# Editing a minibinder against a bacterial anti-sigma factor antagonist

The starting design is a 78-residue minibinder whose four helices and connecting loops lie against helices and loops of its target, a bacterial anti-sigma factor antagonist. All structures and binding outcomes here come from computation, not measurement.

Target sequence: MNVQERTYDDIVLIKLDIDRATIKDAEQLKKIFYAKIEQGFKKVIIDLSKVDFIDSTFLGVLVSALKRTINQGGDLKLVGLRQNVRAMFELTRLHRVFEVYTDNNSAINSFK

Starting binder: QKYITKAEAEAILKENGVPESYYKEQEKKAKEALIEAGVIDEDDDDAKGYTREEFLERVEKDIEEARKNGNLKELLAQ

Co-folded model of the target and the binder:
Amino acid sequence: MNVQERTYDDIVLIKLDIDRATIKDAEQLKKIFYAKIEQGFKKVIIDLSKVDFIDSTFLGVLVSALKRTINQGGDLKLVGLRQNVRAMFELTRLHRVFEVYTDNNSAINSFK
Amino acid sequence: QKYITKAEAEAILKENGVPESYYKEQEKKAKEALIEAGVIDEDDDDAKGYTREEFLERVEKDIEEARKNGNLKELLAQ
């Protein structure tokens, strides 16, 4: 799974450079996310702007990651939900539990 | 934050060629994962959408109960 990571002060942005996010990608994202939590990051942005498809396993990883960041006193926010991905979030009722932004700057500024 | 209806989400998936059997299965699996994670109960109303406030309240409650019972590490691993 191709991933781009950037930091903005105490915020980590993880961009998924993949078209389809499935069970194997979910496992890799989980490992990357937990490594960032261990490094002390509490403010996480997952950029899904290149992702055209996700499954329920990947959604489950995102929910678990959100719970972990909330427990650490932070939050996990999403950027760039494309049409099919947004539909999957709405179908599973998860779109309402995440803060979703159209661009990275908006998500970064939301942590202010 | 603007929301679309479940019917609108299904229409989008159908328009983009996602089979109904597939996204119905994904919806079921997602609900099961949320129940397993302790975020919702089995008897929660499926027609009712979760608000962010309701979700956060449930997470805080589960963390507090896990802290009291010493299960916090296990809760977060799900």

The binder's first helix covers target Ala87, Met88 and Leu91. Its second runs from target Ser56 to Val63 and Leu94, its third rests against Leu66, Lys67 and Ile70, and its fourth reaches Asn71. Binder Arg52 forms salt bridges with target Asp75 and Glu99. Each round edits the best design so far, called the parent.

## Round 1

Glutamine in place of binder Asn16 leaves predicted binding about the same. The longer amide, in the first helix, still rests against target Asn84 but loses the hydrogen bond to it, suggesting that this bond matters little. The parent stays.

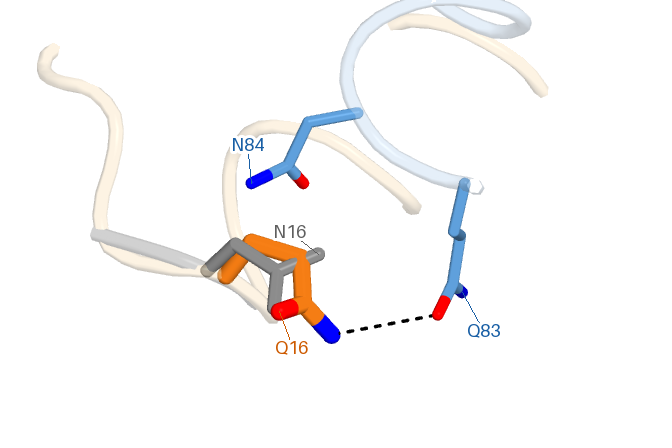
Glutamine in place of Asn16 near target Gln83 and Asn84, with the old side chain gray, the new one orange and target residues blue. Dashes in these pictures mark polar contacts in a single prediction; the text counts only contacts that most of the models share.

## Round 2

Arginine in place of binder Lys2 is computed to be neutral and is not kept. This loop residue hydrogen-bonds to target Arg86 through its backbone, which either amino acid can supply.

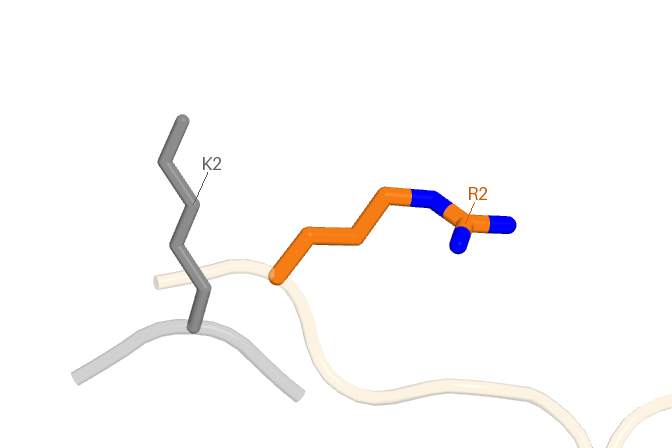
Arginine in place of Lys2, with no target residue close enough to draw.

## Round 3

Tyrosine in place of binder Ile12, with glutamine in place of Gly49, is level with the parent by the score. In the first helix, Tyr12 gains a hydrogen bond to target Gln83 and trades contact with Ala87 for Asn84. The loop residue Gln49 hydrogen-bonds to target Arg96. Contacts lost at binder Asn16 and Tyr50 may offset these gains, and neither edit is kept.

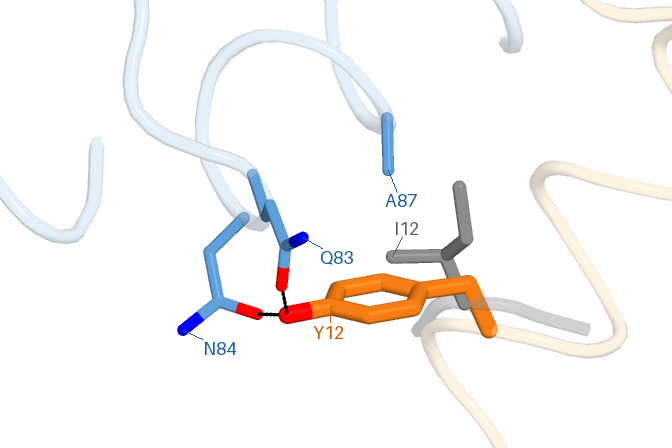
Tyrosine in place of Ile12, with target Gln83, Asn84 and Ala87.

## Round 4

Isoleucine in place of binder Leu34, with glutamate in place of Tyr50, is predicted to diminish binding. In the parent, Leu34 of the second helix meets target Val63 and Leu94, while the loop residue Tyr50 lies against target Arg93. The variant cannot be placed reliably on the target, so its contacts offer no explanation and neither edit can be singled out. Both are dropped.

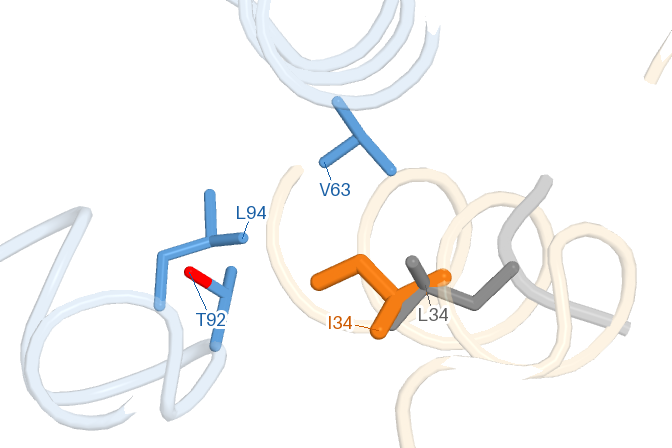
Isoleucine in place of Leu34, with target Val63, Thr92 and Leu94.

## Round 5

Isoleucine in place of binder Tyr50 is computed to be favorable. The side chain's contact shifts from target Arg93 to Val97, plausibly a better partner for a branched hydrocarbon. Binder Lys6 also no longer sits near the like charge of Arg93. This design becomes the parent.

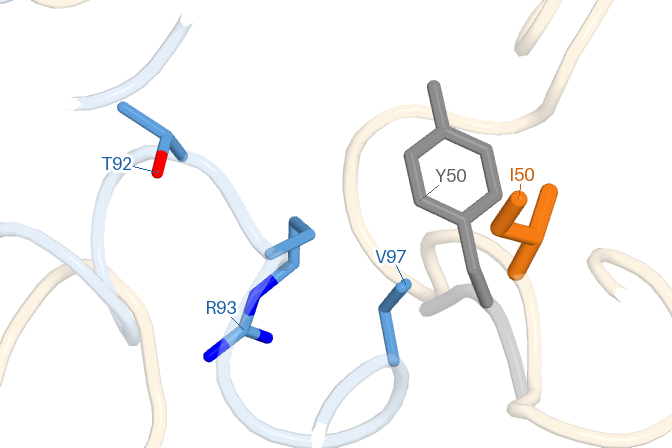
Isoleucine in place of Tyr50, with target Thr92, Arg93 and Val97.

## Round 6

Tyrosine in place of binder Glu25, with asparagine in place of Gln26, is predicted to destabilize the complex. Both lie in the second helix, where position 25 has no consistent target contact before or after. Asn26 preserves the hydrogen bonding to target Ser56 but no longer reaches Met88. The shorter reach may be responsible, although the paired edits leave this uncertain. The parent stays.

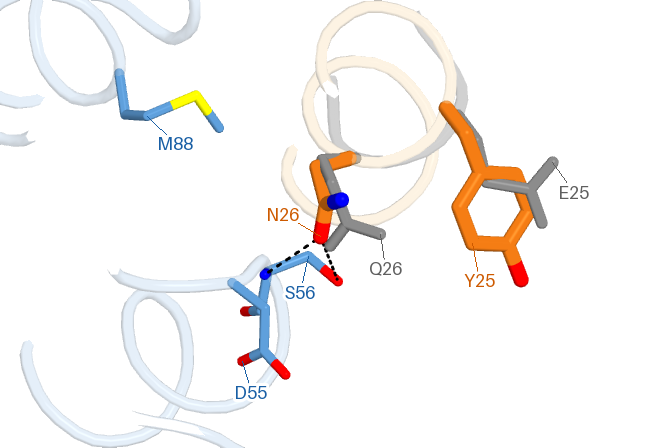
Asparagine in place of Gln26 and tyrosine in place of Glu25, with target Asp55, Ser56 and Met88.

## Round 7

Leucine in place of binder Ala37 is predicted to boost binding. This second-helix residue retains its backbone hydrogen bond to target Lys67 and now also nestles against Val63 and Ser64. The larger nonpolar side chain probably covers surface that alanine leaves open. Leu37 is carried forward.

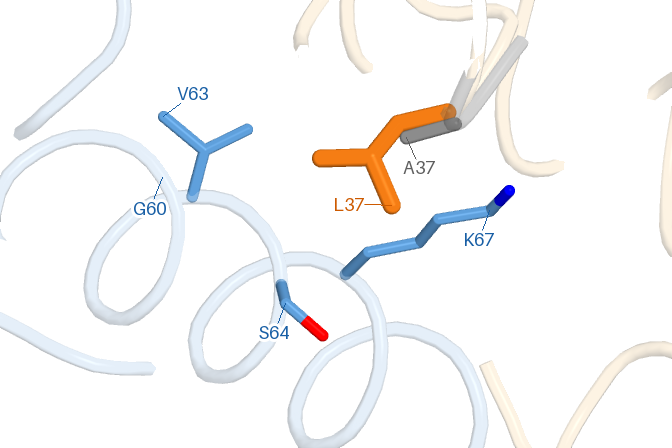
Leucine in place of Ala37, with target Gly60, Val63, Ser64 and Lys67.

## Round 8

With leucine in place of binder Val59 and tyrosine in place of Leu75, the design is superior by the score. Leu59, in the third helix, meets target Lys67 and Ile70 as valine does, while Tyr75, in the fourth, only grazes Lys67 and Asn71. Binder Phe55 loses contact with target Val63, and binder Asp62 loses a salt bridge to Lys67. The contacts do not explain the gain, but both edits enter the parent.

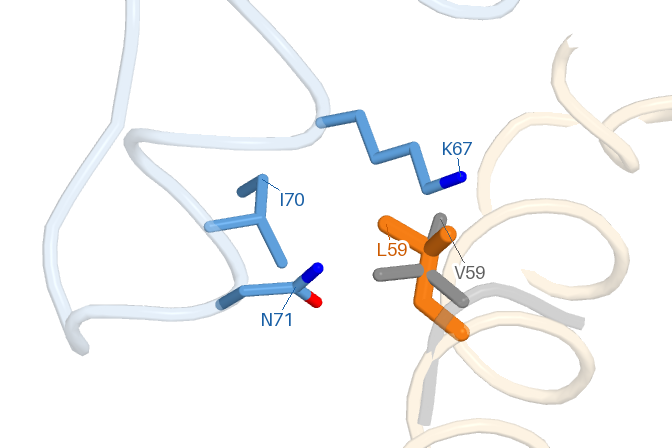
Leucine in place of Val59, with target Lys67, Ile70 and Asn71.

## Round 9

Alanine in place of binder Glu53 makes little difference to predicted binding. Neither residue engages the target consistently from this third-helix position, and the edit is set aside.

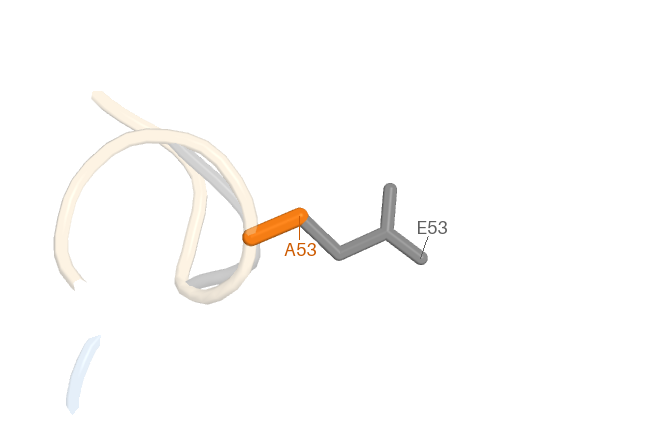
Alanine in place of Glu53, with no target residue near enough to show.

## Round 10

Valine in place of binder Ile63 is computed to be neutral. The smaller side chain loosens the third helix's contact with target Asn71, which therefore seems to contribute little. The parent keeps isoleucine.

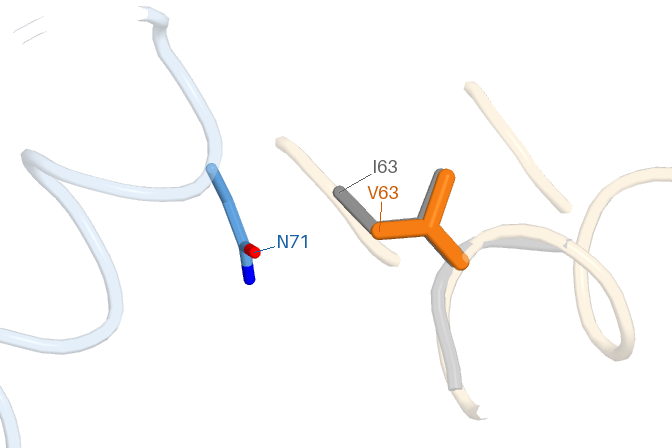
Valine in place of Ile63, beside target Asn71.

## Round 11

Arginine in place of binder Glu27, with valine in place of Ala30, is predicted to stabilize the complex. Both sit in the second helix. Where alanine meets only target Thr92, valine also reaches Ser56, Leu59 and Leu94. Position 27 shifts from target Leu91 to Thr92 and Arg93, bringing like charges together. Fuller packing may outweigh that repulsion, though neither edit is tested alone. Both are carried forward.

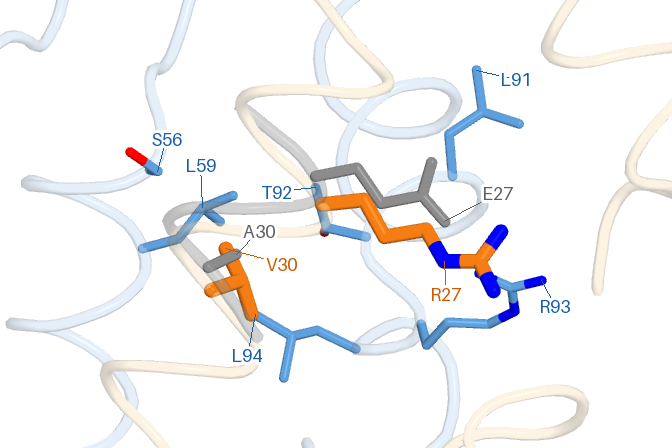
Valine in place of Ala30 and arginine in place of Glu27, with target Ser56, Leu59, Leu91, Thr92, Arg93 and Leu94.

## Round 12

Alanine in place of binder Glu53, now combined with valine in place of Ile63, leaves predicted binding essentially unchanged. Position 53 still lacks a steady partner, and either residue at 63 only brushes target Asn71. Neither edit is kept.

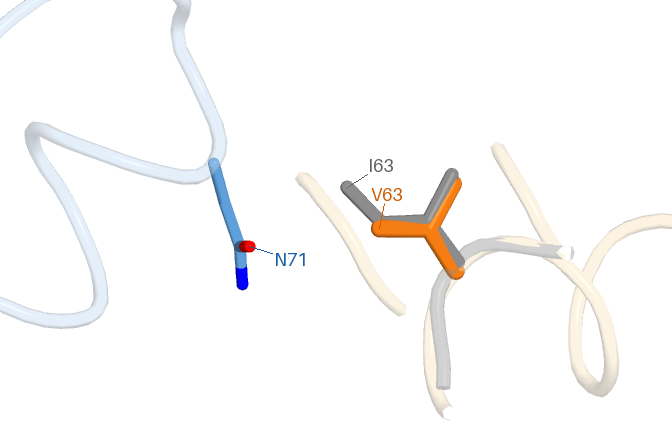
Valine in place of Ile63, with target Asn71.

## Round 13

Lysine in place of binder Gln1, with glutamate in place of Val39, is computed to be strongly unfavorable. Both are loop positions. Lys1 gives up faint contact with target Val100 and Tyr101, while Glu39 turns a marginal contact with target Lys67 into a salt bridge. Binder Gly49 loses its backbone hydrogen bond to target Arg96. These changes do not readily explain so large a drop, but they show that a new salt bridge guarantees nothing. The parent stays.

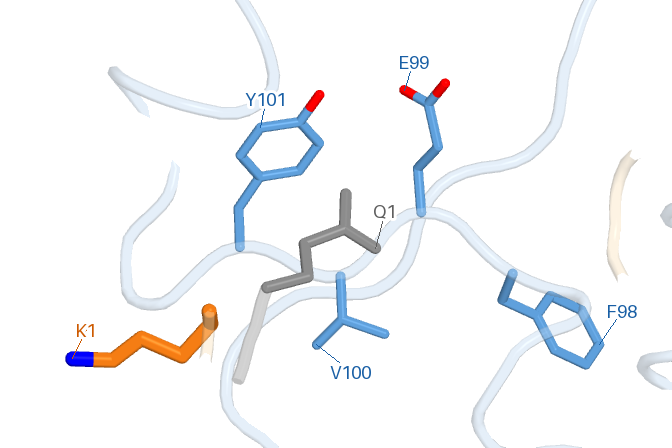
Lysine in place of Gln1, with target Phe98, Glu99, Val100 and Tyr101.

## Round 14

Tyrosine in place of binder Ile50, restoring the starting residue, is far inferior by the score. In this parent, isoleucine only skims target Arg93, Arg96 and Val97. Tyrosine hydrogen-bonds to the Arg93 backbone, but contacts shift elsewhere, with binder Ile4 leaving target Arg86 and binder Ala9 leaving target Glu90. The bulky ring may alter how the whole binder sits. Isoleucine, also preferred in round 5, remains.

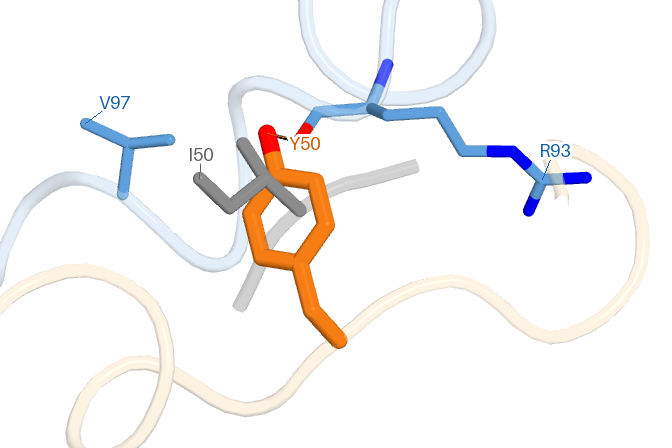
Tyrosine in place of Ile50 near target Arg93 and Val97, with the old binder laid onto the new pose.

## Round 15

Phenylalanine in place of binder Ala47 is predicted to have little effect on binding. This loop residue exchanges a backbone hydrogen bond to target Arg93 for packing against it, while binder Lys48 and Gly49 lose their backbone bonds to target Arg96. Gains and losses may cancel, and the edit is dropped.

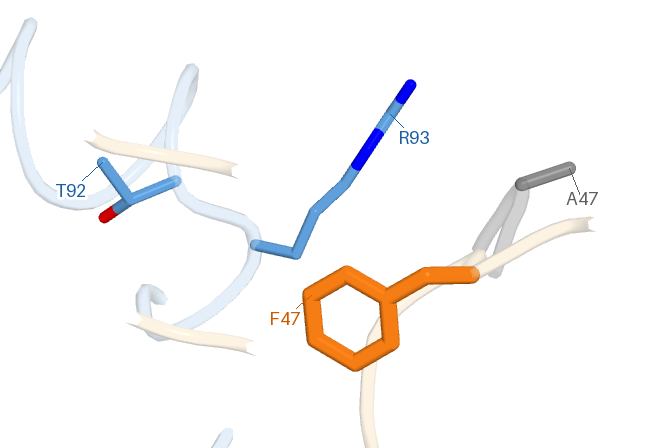
Phenylalanine in place of Ala47 near target Thr92 and Arg93, with the old binder superposed on the new pose.

## Round 16

Isoleucine in place of binder Leu56 is comparable to the parent by the score. This third-helix residue draws back from target Ile70, and binder Arg52 loses a hydrogen bond to the backbone of target Val97. Both losses appear tolerable, but the parent stays.

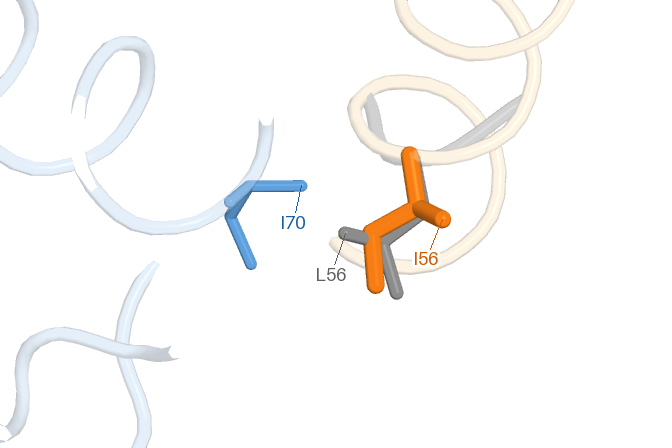
Isoleucine in place of Leu56, beside target Ile70.

## What this target wants from a binder

The best design is that of round 11, far superior to the start by the score. It carries Arg27, Val30, Leu37, Ile50, Leu59 and Tyr75, and its interface is predicted with confidence.

Final binder: QKYITKAEAEAILKENGVPESYYKEQRKKVKEALIELGVIDEDDDDAKGITREEFLERLEKDIEEARKNGNLKEYLAQ

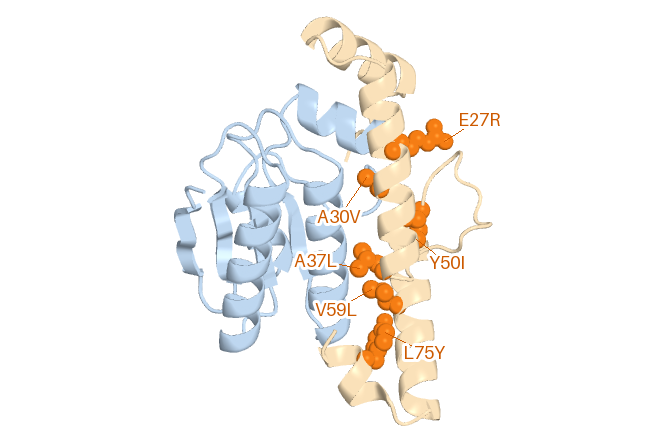
The final complex, with the target pale blue, the binder pale orange and side chains that differ from the start as orange spheres.

The predictions favor aliphatic side chains against the target's nonpolar patches: leucine at binder position 37 beside target Val63, and isoleucine at 50 near target Val97. Valine at 30, against target Leu59 and Leu94, and leucine at 59, against target Ile70, fit this pattern, although each arrives with a second edit.

The modelled interface also retains nonpolar binder Ala9 and Leu13 over target Ala87 and Leu91, and binder Leu34 and Phe55 around target Val63. Its polar anchors include binder Gln26, long enough to span target Ser56 and Met88, and binder Arg52, never edited, which pairs with target Asp75 and Glu99. The backbone of binder residues 47 to 49 hydrogen-bonds to target Arg93 and Arg96.

In the binder, the predictions disfavor tyrosine at 50 and the pairs Ile34 with Glu50, Tyr25 with Asn26, and Lys1 with Glu39. They are indifferent to the edits tried at 2, 16, 47, 53, 56 and 63. Overall, they favor well-fitted nonpolar packing more consistently than an added hydrogen bond or salt bridge.